The binder covers a mostly helical surface of a bacterial carrier domain-containing protein. Leucine, methionine and valine side chains form a hydrophobic patch there, with polar and charged residues, many of them acidic, around it.

Target sequence: MSTRDTLRTFIVDTFFVDDFADDDSFLRKGLIDSTGMMELVAFIETEFHIKLDDKELVPENLDSLSRVVAFVDRKQSLAKAS

Starting minibinder, 92 residues: SPLTPEETQFLLLYIAVSIIRDPGKVDDLKDDIALFARSEGLDVEAVIRMFKAFAAYAKNPGALDELERIAREHPELDGLRRTLVRMFIKMQ

Here is the predicted structure of the unmutated complex.
Amino acid sequence: MSTRDTLRTFIVDTFFVDDFADDDSFLRKGLIDSTGMMELVAFIETEFHIKLDDKELVPENLDSLSRVVAFVDRKQSLAKAS
Amino acid sequence: SPLTPEETQFLLLYIAVSIIRDPGKVDDLKDDIALFARSEGLDVEAVIRMFKAFAAYAKNPGALDELERIAREHPELDGLRRTLVRMFIKMQ
């Protein structure tokens, strides 16, 4: 499964939401709260075998499906290049 | 300029994760904690006490009593207390 499909499935199944666009804000739309963002961070680290630095926990990286997909893809690309 | 609601929630996430991963960081995060408290319209000193109690809880779960005491003294912080404890549990 693609990174997008893996993440979307987790979000749908964990938070019981399915009516959102890829660029919808998780927090502004009330799709995921702060506790849920913690679950998402833990899932990302476990599923994709990456570590998120504290300073990477910003809306630009994490506040929509498209932002999370782009962030995970970047982290995985950097891990392969090193 | 003031933080947006999204920025405020991600600030909470950053502070909480930093403390969960390294409870000793709480003293280094005092300015970030104060910014969070001001953005939520909360008593800055009470919120700082709450995060210090949270750091002690993250280091040693016997510290839960102080978190509960602060929330009794400051009922508006009970939501924050519950959120922090839930975050800690989900990160384990």
């Amino acid at each position: 499964m693609s990174t997008r499909d893996t993440l979307r499935t987790f979000i749908v199944d964990t938070f019981f939401v399915d009516d959102f666009a890829d660029d919808d804000s998780f927090l502004r739309k009330g799709l995921i709260d702060s506790t849920g963002m913690m679950e998402l961070v833990a899932f990302i680290e476990t599923e994709f075998h990456i570590k998120l630095d504290d300073k990477e926990l910003v809306p630009e990286n994490l506040d929509s499906l498209s932002r999370v997909v782009a962030f995970v893809d970047r982290k995985q690309s950097l891990a392969k290049a090193s | 300029s003031p933080l947006t609601p999204e920025e405020t929630q991600f600030l909470l996430l950053y502070i909480a994760v930093s403390i969960i991963r390294d409870p000793g960081k709480v003293d280094d995060l005092k300015d970030d904690i104060a910014l969070f408290a001001r953005s939520e319209g909360l008593d800055v000193e009470a919120v700082i006490r709450m995060f210090k109690a949270f750091a002690a809880y993250a280091k040693n779960p016997g510290a839960l009593d102080e978190l509960e005491r602060i929330a009794r003294e400051h009922p508006e912080l009970d939501g924050l207390r519950r959120t922090l404890v839930r975050m800690f549990i989900k990160m384990q």

The binder meets this surface mainly through helices 1 and 5. All structures and effects described here come from computational prediction of the interface, and none is measured. Each trial changes binder residues in the current lead, the best design so far.

## Trial 1: R86K + M91L

In helix 5, R86 rests on target T35 and M91 on target M38. Placed in the starting design, R86K + M91L shifts predicted binding favorably. Both new side chains keep those partners, while binder Q9 loses its hydrogen bond to target S34. Leucine may offer a less flexible hydrophobic surface than methionine, but the contacts do not explain the gain. Both changes carry forward.

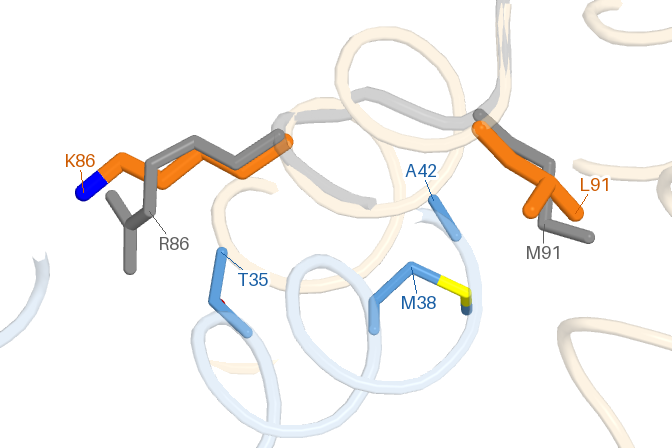
M91L and R86K beside target T35, M38 and A42, with old side chains gray, new ones orange and target residues blue. These views use one predicted model apiece and draw its polar contacts as dashes; the discussion ignores those that don't recur across predictions.

## Trial 2: L13A + R21K

In helix 1, L13 lies against target M38 and L57. Binder R21 forms salt bridges with target E45 and D54 and hydrogen bonds to the backbone of target L52, close to the like charge of target K51. With L13A + R21K, predicted binding deteriorates sharply versus the current lead. No reliable bound structure emerges. Alanine probably leaves a hydrophobic gap, and lysine may be unable to span arginine's partners.

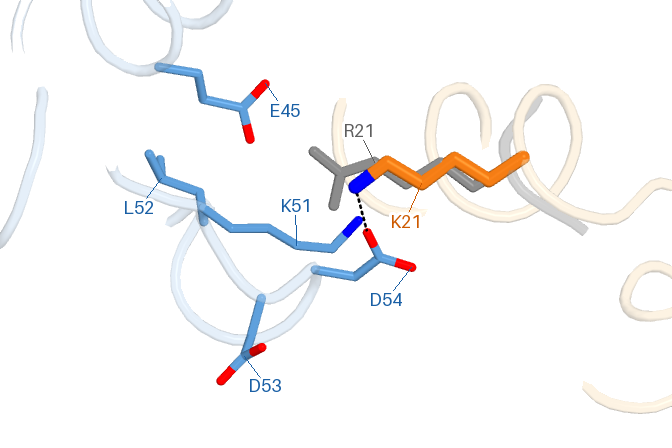
R21K with target E45, K51, L52 and D54.

## Trial 3: Y14M + R21Q

Y14, in helix 1, leans on target D54 and K55, while R21 bridges target E45 and D54. If the binder acquires Y14M + R21Q, the complex is expected to be much less stable. The binder cannot be placed with confidence. Neutral glutamine cannot form salt bridges, a plausible cause, though losing the aromatic ring may also matter.

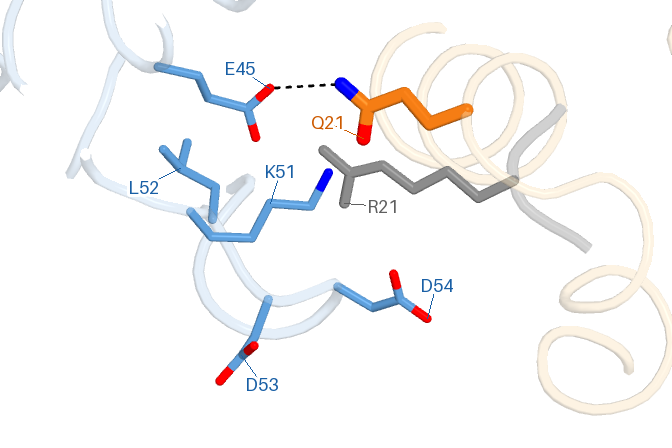
R21Q with target E45, K51, L52 and D54.

## Trial 4: E6D + F10I

Early in helix 1, E6 forms a salt bridge with target R28, and F10 nestles among target L27, M37, L57, V58, P59, L62 and D63. The computed binding outlook for E6D + F10I is strongly negative. The bound arrangement is uncertain, so new contacts cannot be assigned. Isoleucine, smaller and branched near the backbone, probably fills the ring's pocket poorly.

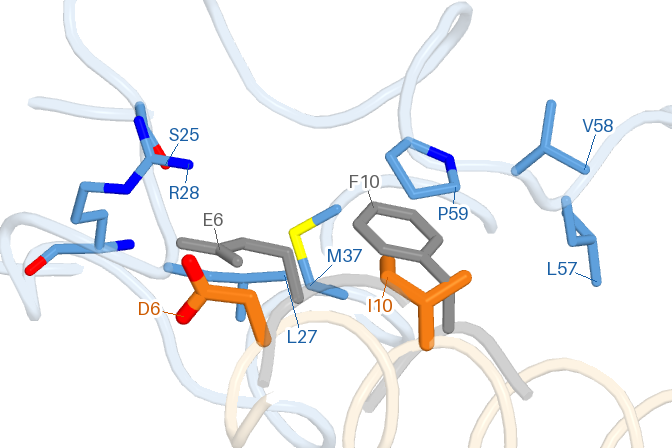
F10I and E6D with target L27, R28, M37, L57, V58 and P59.

## Trial 5: E6D + S18N

E6 pairs with target R28, and S18, further along helix 1, hydrogen bonds to target D54. The predicted effect of E6D + S18N on affinity is detrimental. D6 keeps the salt bridge but sits near the like charge of target D63. N18 keeps the hydrogen bond, yet binder R21 loses its salt bridge to target D54. Either the repulsion or the disturbed charge pairing could be responsible.

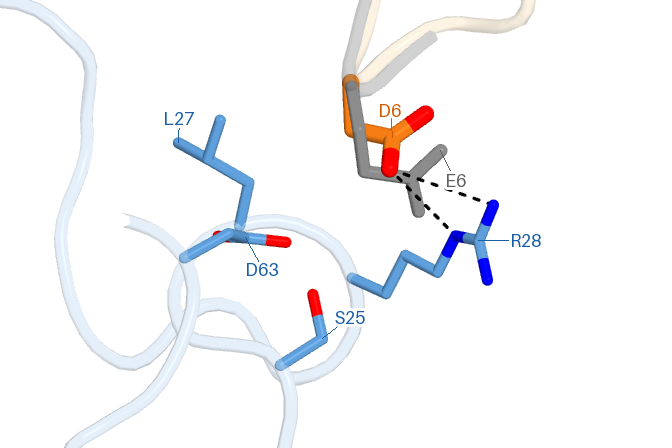
E6D with target S25, L27, R28 and D63.

## Trial 6: E6A + M87D

E6 supplies the salt bridge to target R28, and M87 in helix 5 covers target S34, T35 and M38. Placed in the current lead, E6A + M87D shifts predicted binding unfavorably. A6 touches only target L27, while D87 hydrogen bonds to target T35 and still meets target M38. The new bond probably cannot repay a lost salt bridge and a charge set against hydrophobic surface.

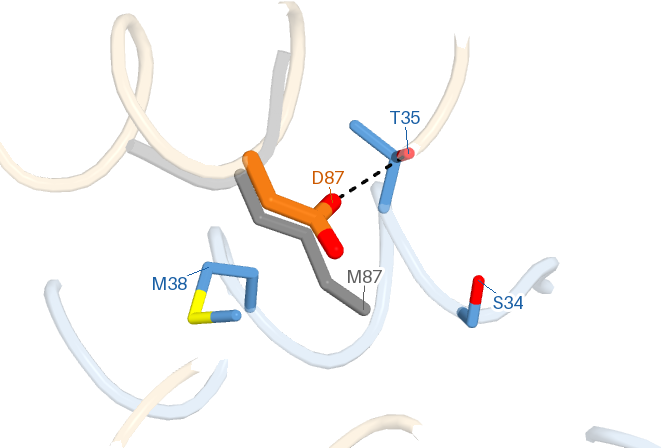
M87D with target S34, T35 and M38.

## Trial 7: L13F + S18T

L13 contacts target M38 and L57, and S18 bonds to target D54. With L13F + S18T, modelled binding falls far below that of the current lead. F13 additionally reaches target M37, V41 and L62, while T18 loses the hydrogen bond and only grazes target D54. Wider contact need not mean better fit: the ring may crowd the patch, or the missing bond may dominate.

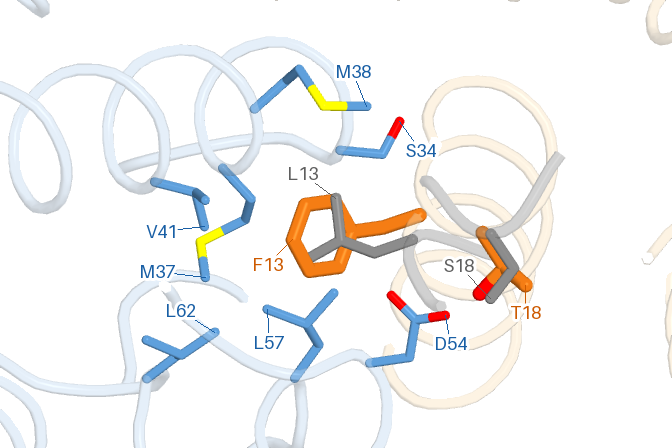
L13F and S18T with target M37, M38, V41, D54, L57 and L62.

## Trial 8: M50I + N60D

Binder M50, in helix 3, and N60, in a loop, make no lasting contact with the target. Given M50I + N60D, the complex is predicted to be about as stable as before. The new residues also stay off the interface, which likely explains the result. Neither change is kept.

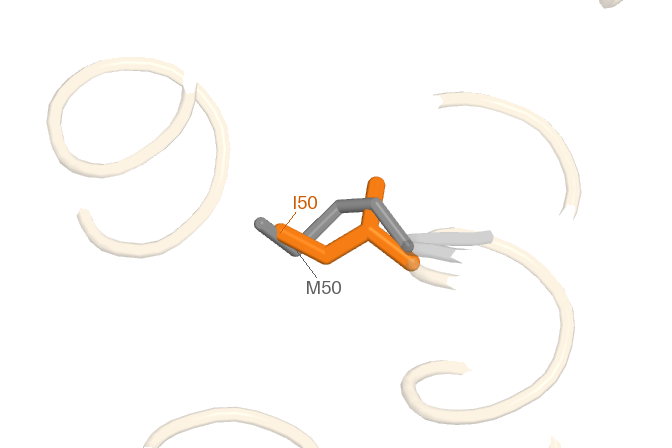
M50I, with no target residue near enough to draw.

## Trial 9: R21N + K90Y

R21 pairs with target E45 and D54, while K90 in helix 5 lies on target T35 and forms a salt bridge with target E39. For R21N + K90Y, the predicted binding outlook is very poor. N21 only hydrogen bonds to target D54, Y90 rests on target M38 and E39, and binder K25 loses its salt bridge to target D54. Removing positive charge from opposite these acidic residues is the likely cost.

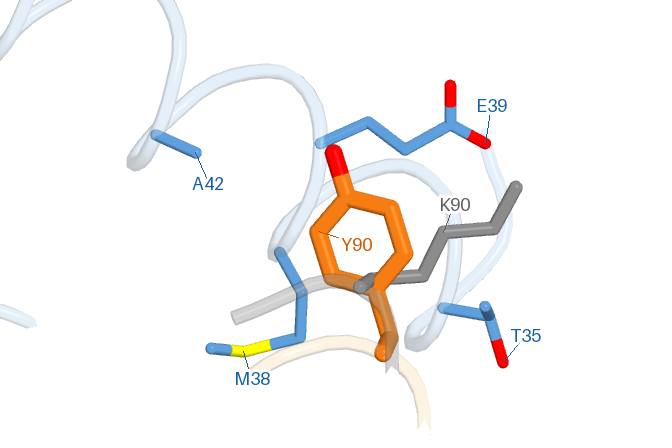
K90Y with target T35, M38, E39 and A42.

## Trial 10: F10Q + M87T

F10 occupies the pocket around target L27, L57 and L62, and M87 covers target S34, T35 and M38. The expected effect of F10Q + M87T on affinity is severely detrimental. No dependable binding pose is found. Both changes trade hydrophobic side chains for smaller polar ones, which presumably suit this surface poorly.

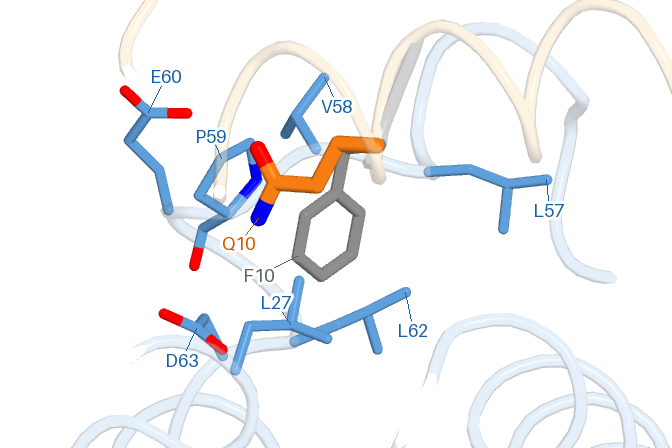
F10Q, overlaid on the earlier design's pose, with target L27, L57, V58, P59 and L62.

## Trial 11: Y14R + L91W

Y14 touches target D54 and K55, and L91 touches target M38. Introduced into the current lead, Y14R + L91W moves predicted binding in a favorable direction. R14 keeps the tyrosine's partners and adds target L57, while W91 adds target V41. Arginine's reach and its charge near target D54 may help, as may the larger ring, but their effects are not separated. Both changes carry forward.

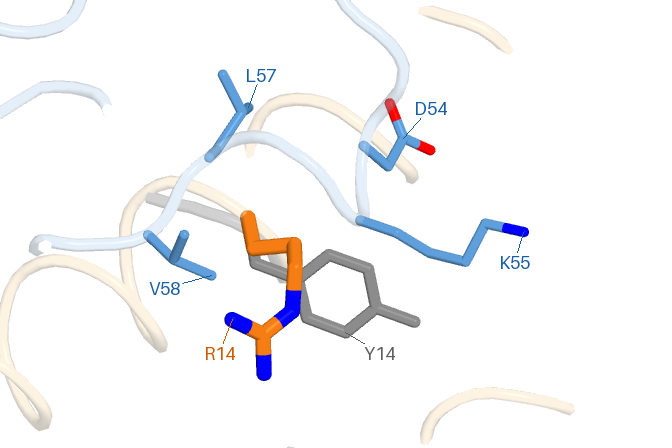
Y14R with target D54, K55, L57 and V58.

## Trial 12: R14K + I20F

R14 runs along target D54, K55 and L57, while I20 in helix 1 just brushes target M38. With R14K + I20F, computed binding weakens relative to the current lead. K14 retains only target D54. F20 settles on target M38, but binder M87 and W91 lose target S34 and V41, respectively. Positive charge alone may be insufficient at position 14, or the new ring may displace helix 5.

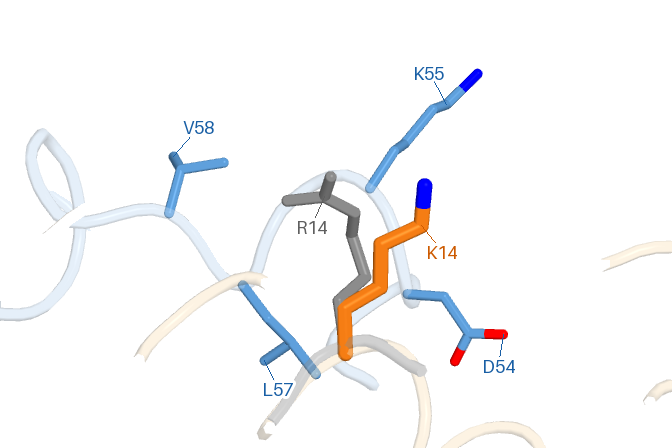
R14K with target D54, K55, L57 and V58.

## Trial 13: Q9T + R21Y

Q9, in helix 1, rests on target L27, and R21 engages target E45, D54 and the L52 backbone. Should the binder take on Q9T + R21Y, a less stable complex is predicted. T9 touches target L27 and S34, while Y21 hydrogen bonds to target E45 and lies against target K51. These neutral contacts probably fall short of arginine's salt bridges.

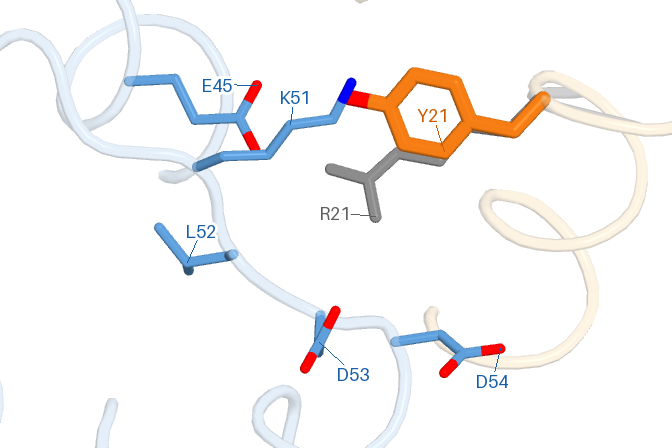
R21Y with target E45, K51, L52 and D54.

## Trial 14: R14Y + T83M

R14 contacts target D54, K55 and L57, whereas T83 in helix 5 scarcely reaches target S34 and T35. The modelled binding outlook for R14Y + T83M is strongly negative. Y14 gives up target L57, M83 stays marginal, and binder M87 loses target S34. This suggests that arginine contributes to the gain in trial 11, although T83M may share the cost here.

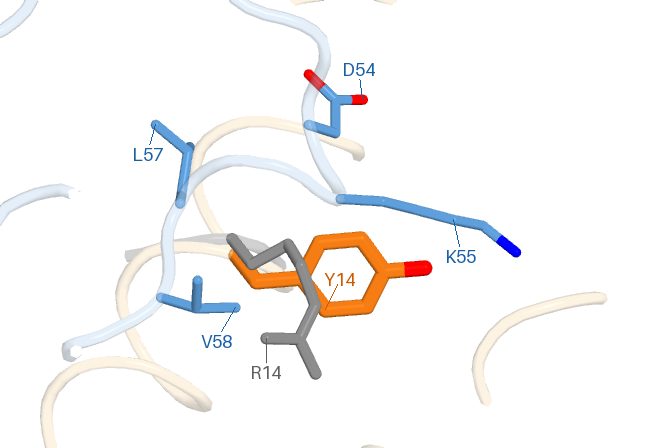
R14Y with target D54, K55, L57 and V58.

## Trial 15: K86G + W91L

K86 rests on target T35, and W91 on target M38 and V41. The predicted effect of K86G + W91L on affinity is beneficial. G86 hardly meets target T35, L91 sits against target M38 and A42, and binder K90 gains contact with target M38. Less bulk may let helix 5 seat better, even though glycine usually destabilizes helices. Both changes carry forward.

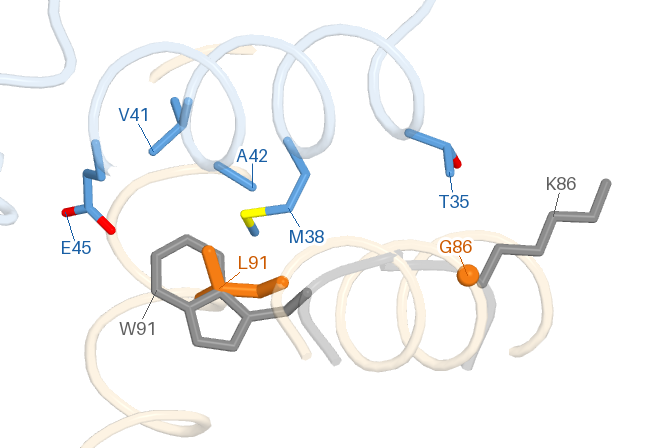
W91L and K86G with target T35, M38, V41 and A42.

## Trial 16: R14N + R21K

R14 now spans target D54, K55, L57 and V58 and hydrogen bonds to the target's L57 backbone. R21 holds target E45 and the L52 backbone. Placed in the current lead, R14N + R21K shifts predicted binding very unfavorably. N14 bonds only to the backbone of target D54, and K21 pairs with that residue's side chain instead of target E45. Both replacements seem to lack arginine's reach and hydrogen bonding geometry.

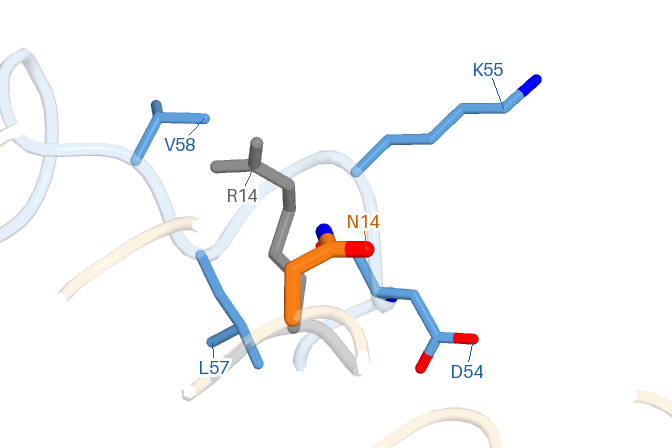
R14N with target D54, K55, L57 and V58.

## Trial 17: L13F + R14G

L13 fits against target M37, M38 and L57, and R14 lies along target D54, K55, L57 and V58. With L13F + R14G, predicted binding deteriorates greatly versus the current lead. F13 trades target L57 for L27 and S34, G14 makes almost no contact, and binder L91 loses target A42. The likely cost is the loosened hold on target L57 and its neighbors.

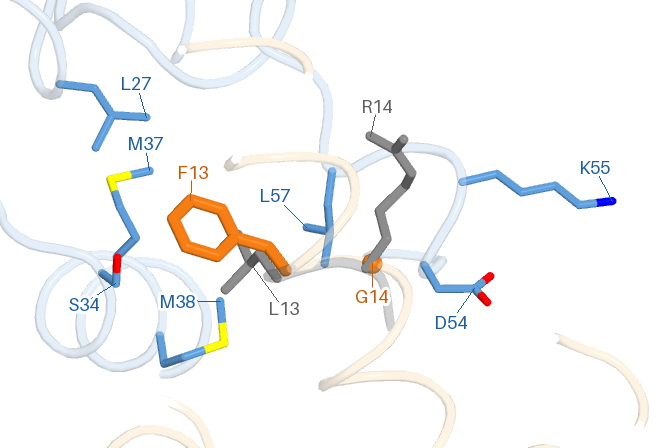
L13F and R14G with target L27, S34, M37, M38, D54 and L57.

## The final design

The best design comes from trial 15 and differs from the start by Y14R + R86G + M91L. It is predicted to bind far better than the starting design, and its interface is modelled with confidence.

Final sequence: SPLTPEETQFLLLRIAVSIIRDPGKVDDLKDDIALFARSEGLDVEAVIRMFKAFAAYAKNPGALDELERIAREHPELDGLRRTLVGMFIKLQ

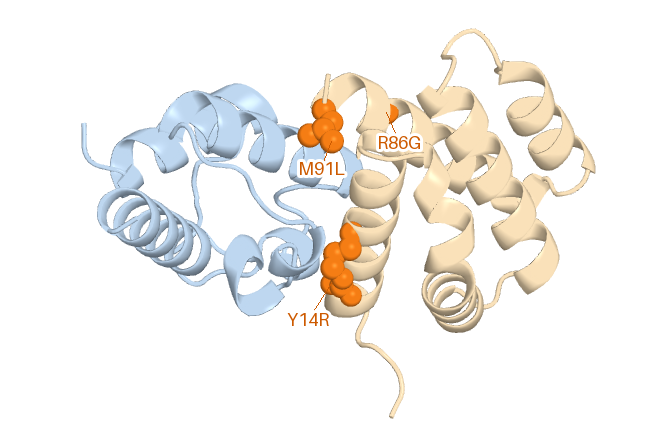
The final complex, with the target pale blue, the binder pale orange and side chains that differ from the start as orange spheres.

## What this target wants

Because every trial pairs changes, preferences at single positions are inferences. The predictions favor a hydrophobic center on binder helix 1, with aromatic F10 in the pocket around target L27, L57 and L62, and aliphatic L13 and V17 over target M38 and L57. From helix 5, M87 and L91 also cover target M38, while position 86 can do without a side chain.

Around that center, the predictions favor arginine at binder positions 14 and 21, long enough to hydrogen bond to the target backbone and, for R21, to pair with target E45. They also favor keeping E6 opposite target R28, K90 opposite target E39, and the small S18 bonded to target D54.

The computed results argue against smaller or polar replacements for F10 and M87, alanine or phenylalanine at position 13, and replacing either arginine, even with lysine.